Biochemist: The target is a bacterial AraC family transcriptional regulator: MSAKLMLNERHSLSEISFVEIVVWRLPLPLSGSHHDFKYRLALIVNGRCVLRYDNEAGKGDHRHKGEEEIPYFFTTPQALLYDFWQNVDNWRP

The starting nanobody is: QVQLQESGGGLVQPGGSLRLSCAASGFIFIFFPMSWVRQAPEKGLEWVSTIIWDGGATYYKDSVKGRFTVSRDNAKNTLYLQMNSLKPEDAAQYYCARSYHLILFGVERHIMLRGQGTQVTVSS

The predicted pose of the binder on its target:
């Protein structure tokens, strides 16, 4: 079984902001992961990534608010998407 | 390519019923809450109902509670709206929309991810 691309979308929110959303399902979990998804979700404002959820860099499930890196408790892709969009809606410069 | 296609609209008398359907393709349906929104002539978009990804919770605009029922069949990638006791004020173009969470207020983002709509007309 190979990796399956589940979601790969880019949405403009304004003239200066957009989100990128990529979710894969893997045949085997990433090392140290309790689930079989790989993902990168980002809010870009004026060319800078201001919010990010990812687990790609060997650091486990985590999120970024600016330069702050915080562990993220992953449950399902649905909850991940919900949590990300809540932060996007609430984001203020 | 993401597609949403509504159907099931038509002309009914006041007090009548219609069932709307929305066929979804091009995305993983079960990742998203889904919503119904509507637009009457010379009015803005109005949120009607939302259902979460597994169907476990539903939400309705106050004026349709008890008359409308939203549901989904995740095996068929289809969203439904059962509309009973229809009133003239329910007449509108109805759209299904892909939601990113419980979107009660961000209707403009739903427009970017909605279908062509289906017309509901209520007249005697």

Structural biologist: Every structure and outcome here is a model's prediction, not an experimental measurement.

Biochemist: With each chain numbered sequentially, the first design makes the nanobody substitutions F31I and M112V. What happens?

Structural biologist: F31, in CDR1, rests against the target's M6, P77 and L81, while M112, in CDR3, only grazes target H11. The modelled interface deteriorates relative to the start, which remains the template, meaning the best design so far. No reliable pose emerges, and neither substitution can be blamed alone.

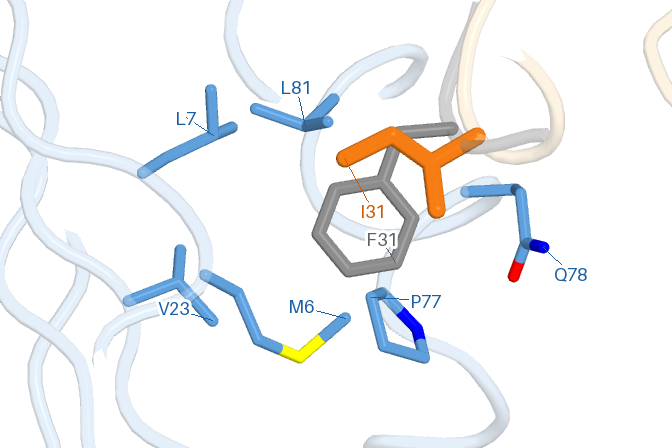
F31I, with the old side chain gray, the new one orange, and target M6, L7, V23, P77, Q78 and L81 blue. Throughout, dashed lines are the polar contacts of just the one model drawn; some don't hold up in repeat predictions, and the text doesn't count them.

Biochemist: What about F31W together with R98F?

Structural biologist: Besides F31, this replaces R98 in CDR3, which forms a salt bridge with target E9. The modelled interface deteriorates sharply, leaving the nanobody's placement uncertain. Phenylalanine cannot pair with a carboxylate, though this design doesn't separate the two changes.

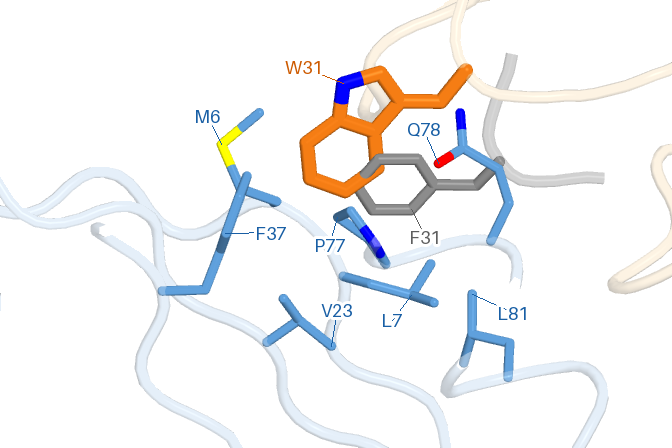
F31W among target M6, L7, V23, F37, P77, Q78 and L81.

Biochemist: And F31N alone?

Structural biologist: A small polar amide replaces the ring lying on target M6, P77 and L81. The result is a large deterioration of the modelled interface, with no dependable pose. Asparagine is probably a poor partner for such a hydrophobic patch.

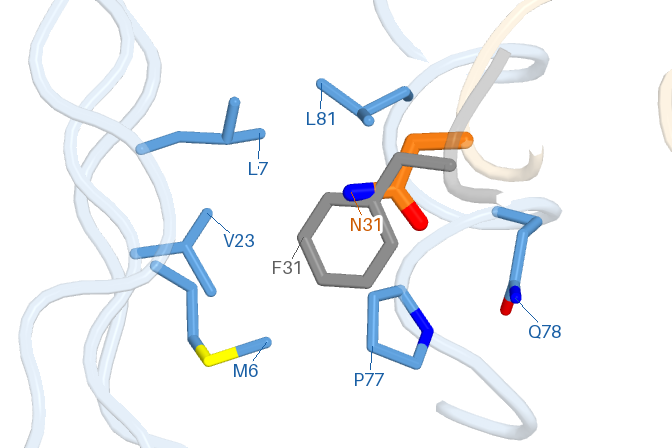
F31N beside target M6, L7, V23, P77, Q78 and L81.

Biochemist: How does W53F fare, in CDR2?

Structural biologist: W53 leans on the target's helical residues Q78 and Y82. With phenylalanine there, the modelled interface deteriorates. The new contacts can't be trusted, but the smaller ring may cover too little of the helix.

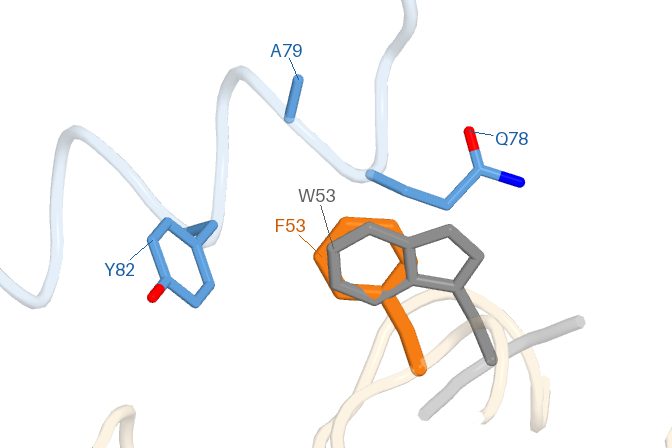
W53F near target Q78, A79 and Y82.

Biochemist: What does F32V do?

Structural biologist: F32, in CDR1, touches L7 on a target strand. The modelled interface deteriorates badly, and no convincing complex is predicted. Valine is also hydrophobic, so the likely problem is its shorter reach.

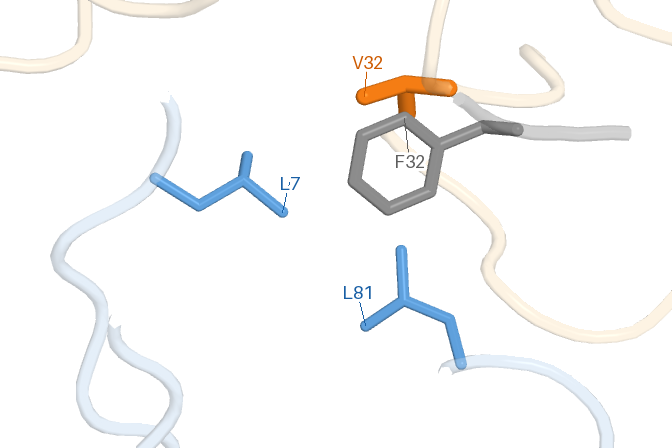
F32V with target L7 and L81.

Biochemist: Suppose F31W is made by itself.

Structural biologist: Again the residue replaced is the phenylalanine on target M6, P77 and L81. The modelled interface improves greatly, and this design becomes the template. W31 keeps those partners and adds target L7, V23, F37 and Q78, while the nanobody's F32 now reaches target L81. The larger indole seems to fill the space between strands and helix more completely. This also points to R98F as the damaging half of the earlier pair.

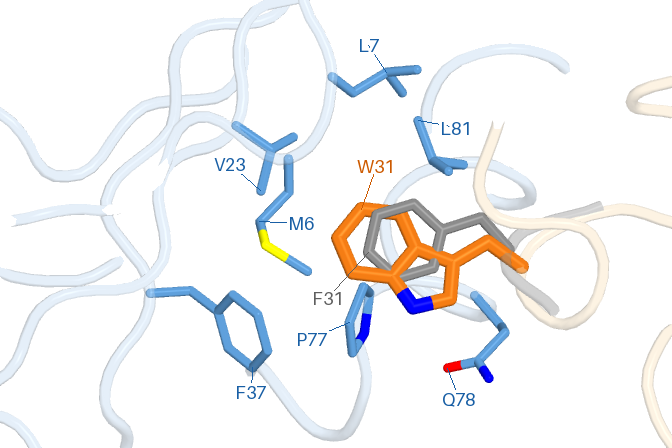
F31W among target M6, L7, V23, F37, P77, Q78 and L81.

Biochemist: Next door, what comes of I30D?

Structural biologist: I30 hydrogen-bonds through its backbone to target Q78. The modelled interface improves, so D30 joins the template. It makes the same backbone bond, so the contacts don't explain the gain. Perhaps a polar side chain is better suited to a position with little to pack against.

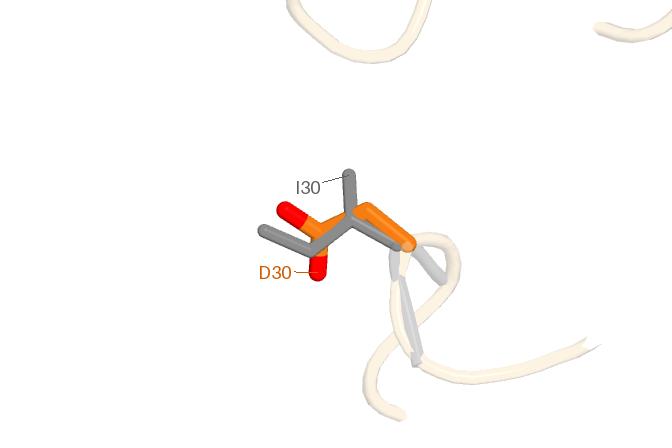
I30D, with no target residue close enough to be drawn.

Biochemist: And W53H on that template?

Structural biologist: Histidine replaces the tryptophan spanning target Q78 and Y82, and the modelled interface deteriorates. H53 still meets Q78 but loses Y82, and the nanobody's W31 loses touch with target L7. Taken with W53F, this suggests that a single ring is too small here. W53 stays.

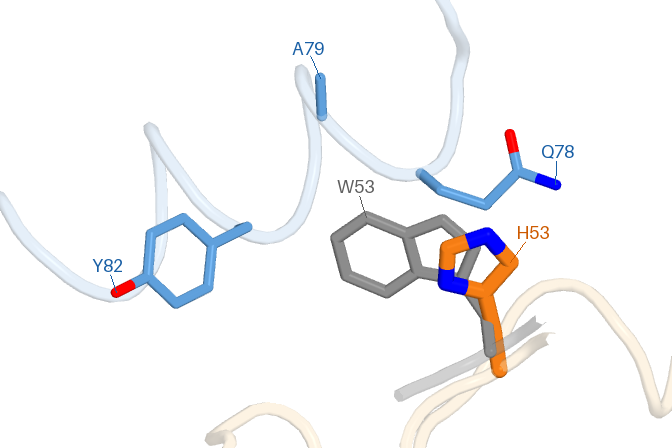
W53H near target Q78, A79 and Y82.

Biochemist: In CDR3, what about Y100N with G106D?

Structural biologist: Y100 lies against target W85 and makes a backbone hydrogen bond to target Q86, while G106 has no lasting contact. Here the modelled interface improves, and both substitutions are carried forward. N100 keeps the tyrosine's two interactions, and D106 likewise finds no steady partner. The contacts offer no explanation, and the credit can't be divided.

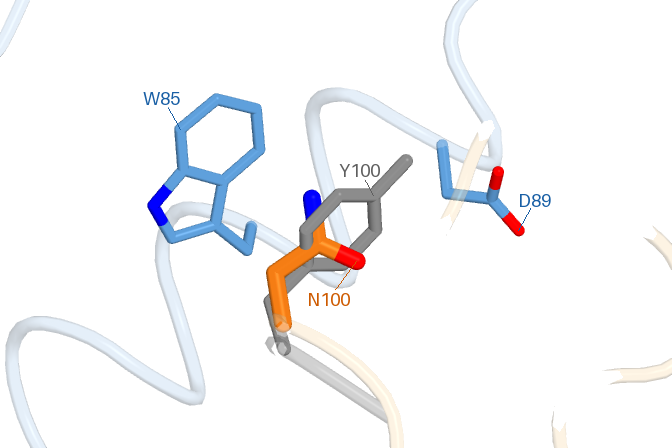
Y100N beside target W85 and D89.

Biochemist: What is the effect of M112T?

Structural biologist: In this template, M112 sits against target H11 and W85. The modelled interface is essentially unchanged, so methionine stays. T112 touches the same residues, and the nanobody's R109 gains packing against target D89. Methionine's length is apparently dispensable here.

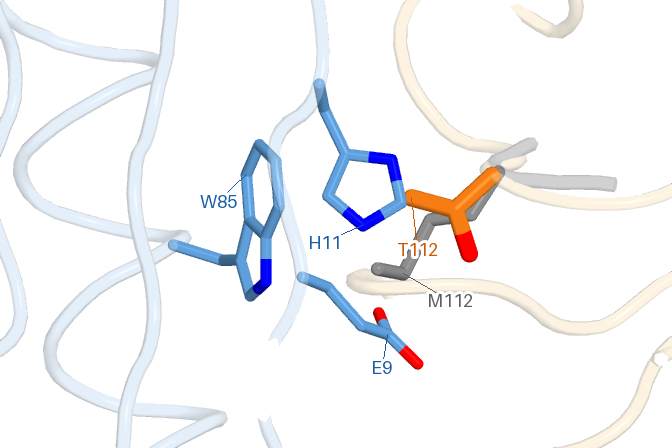
M112T with target E9, H11 and W85.

Biochemist: How about D30L?

Structural biologist: D30 supplies the backbone bond to target Q78. With leucine, the modelled interface deteriorates. L30 only brushes Q78, and the nanobody's R109 comes close to the similarly charged R92 of the target. Either shift could contribute, and since isoleucine also trails aspartate, this position seems to disfavor greasy side chains.

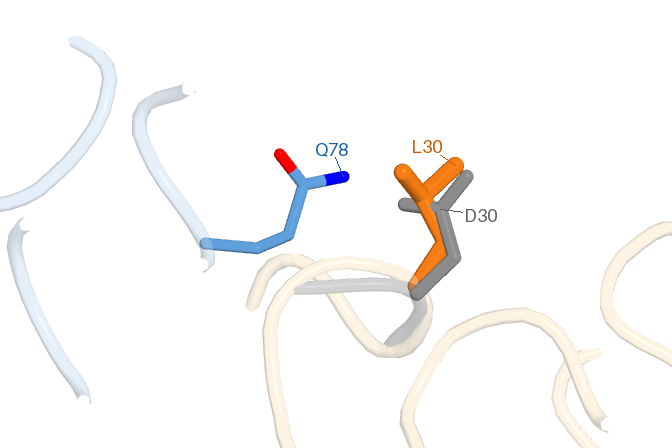
D30L next to target Q78.

Biochemist: What if W31M is combined with R98H?

Structural biologist: W31 occupies the broad patch around target M6, F37 and L81, and R98 pairs with target E9. The modelled interface deteriorates severely, with no credible pose to inspect. Methionine lacks the indole's breadth, and histidine is shorter than arginine and mostly neutral, so either or both could be responsible.

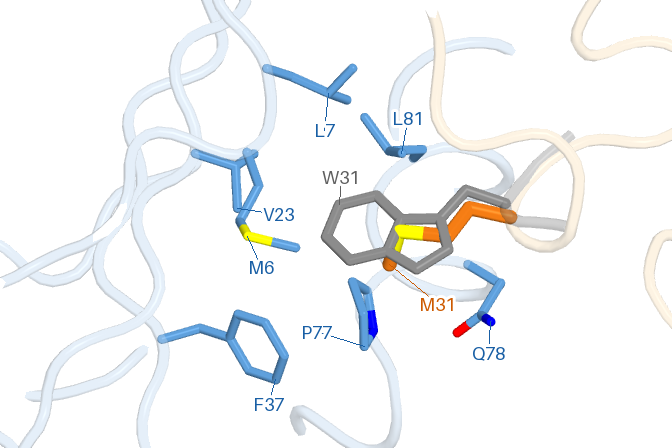
W31M laid onto the template's pose, with target M6, L7, V23, F37, P77, Q78 and L81.

Biochemist: And R98Q with M112I?

Structural biologist: These replace the partner of target E9 and the methionine on target H11 and W85. A steep deterioration of the modelled interface follows, and the pose is unresolved. Losing the salt bridge is the likelier cause, given that position 112 tolerates threonine, but isoleucine isn't tested alone.

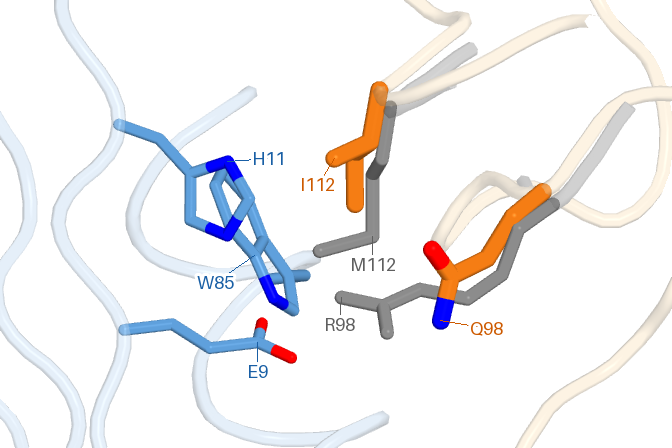
M112I and R98Q laid onto the template's pose, with target E9, H11 and W85.

Biochemist: Where does N100R lead?

Structural biologist: N100 contacts target W85 and bonds through its backbone to target Q86. The modelled interface holds about level, and the template keeps asparagine. R100 retains both interactions and adds a salt bridge to target D89, but the nanobody's H110 loses its hydrogen bond to that aspartate. The gain and loss may cancel.

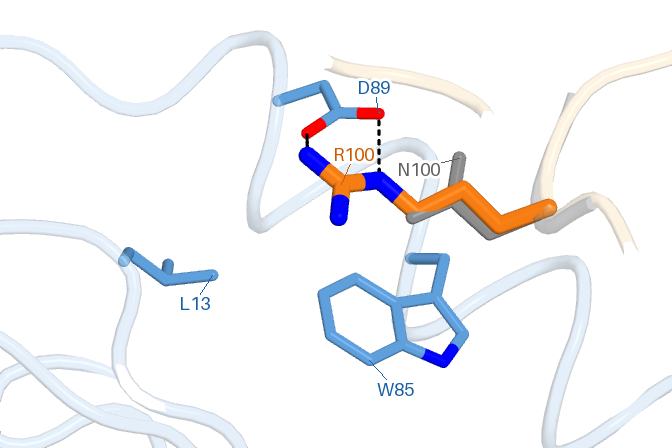
N100R near target L13, W85 and D89.

Biochemist: And H101R?

Structural biologist: H101 hydrogen-bonds to target Q86 and rests on target D89. There is no real change in the modelled interface, so H101 stays. R101 forms a salt bridge with D89, but Q86 loses its bonds to nanobody positions 100 and 101. The nanobody's R109 also presses against D89 while nearing the positive target R92. Extra charge seems merely to trade one interaction for another.

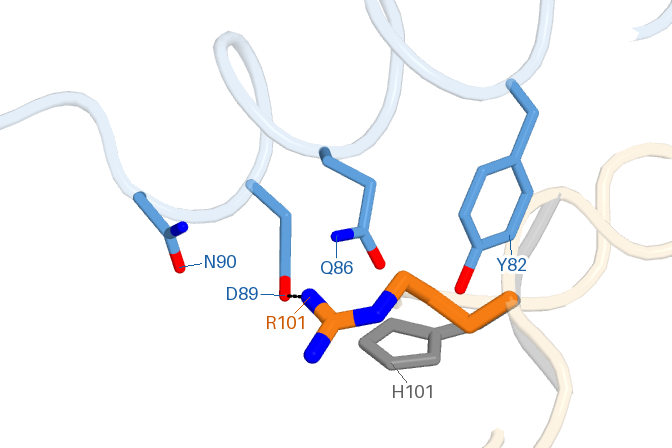
H101R among target Y82, Q86, D89 and N90.

Biochemist: What happens with W31Y and H110K?

Structural biologist: W31 spans the patch between strands and helix, and H110 hydrogen-bonds to target D89. The modelled interface deteriorates. Y31 keeps target M6, P77, Q78 and L81 but misses L7, V23 and F37. In CDR3, K110 gains a salt bridge to D89 as R109 loses its own, N100 gains a hydrogen bond to target W85, and H101 loses its bond to target Q86. Reduced packing at position 31 is a plausible cause, though the lysine may share the blame.

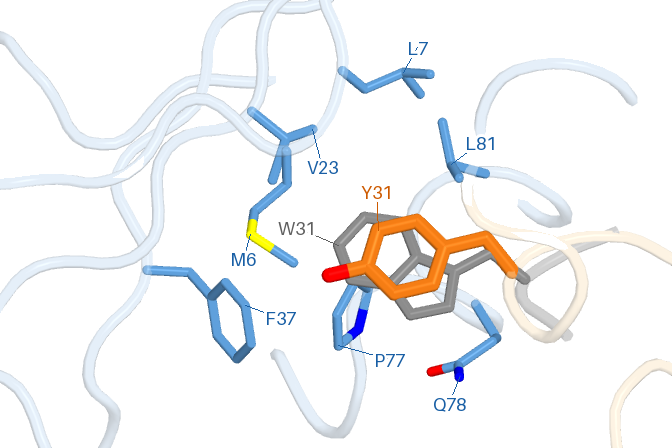
W31Y among target M6, L7, V23, F37, P77, Q78 and L81.

Biochemist: Which design is best overall?

Structural biologist: The one carrying I30D, F31W, Y100N and G106D, whose modelled interface is confidently placed and greatly improved over the start: QVQLQESGGGLVQPGGSLRLSCAASGFIFDWFPMSWVRQAPEKGLEWVSTIIWDGGATYYKDSVKGRFTVSRDNAKNTLYLQMNSLKPEDAAQYYCARSNHLILFDVERHIMLRGQGTQVTVSS

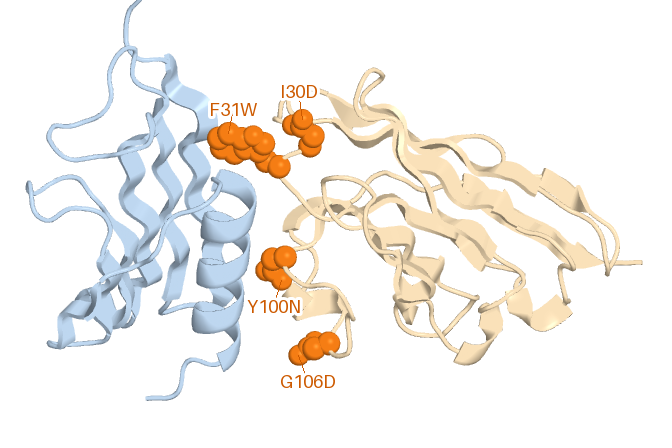
The whole final complex, with the target pale blue, the nanobody pale orange, and side chains that differ from the start as orange spheres.

Biochemist: So what does this target want from a binder?

Structural biologist: The predictions favor large aromatic side chains on its hydrophobic surface. That means tryptophan at 31, reaching from target M6, L7, V23 and F37 across to P77, Q78 and L81, phenylalanine at 32 on L7 and L81, and tryptophan at 53 on Q78 and Y82. At position 30, where the backbone makes the contact, aspartate is preferred to isoleucine or leucine.

In CDR3 they favor arginine at 98, facing target E9. Every design without it fares far worse, although each carries a second substitution. The nanobody's H101, R109 and H110 provide polar partners for target Q86 and D89, while position 100 accepts asparagine or arginine, and 112 methionine or threonine.

The changes to avoid are shrinking the aromatics at 31, 32 and 53 and, probably, removing the charge at 98. Crowding more positive charge around target D89 brings no predicted benefit.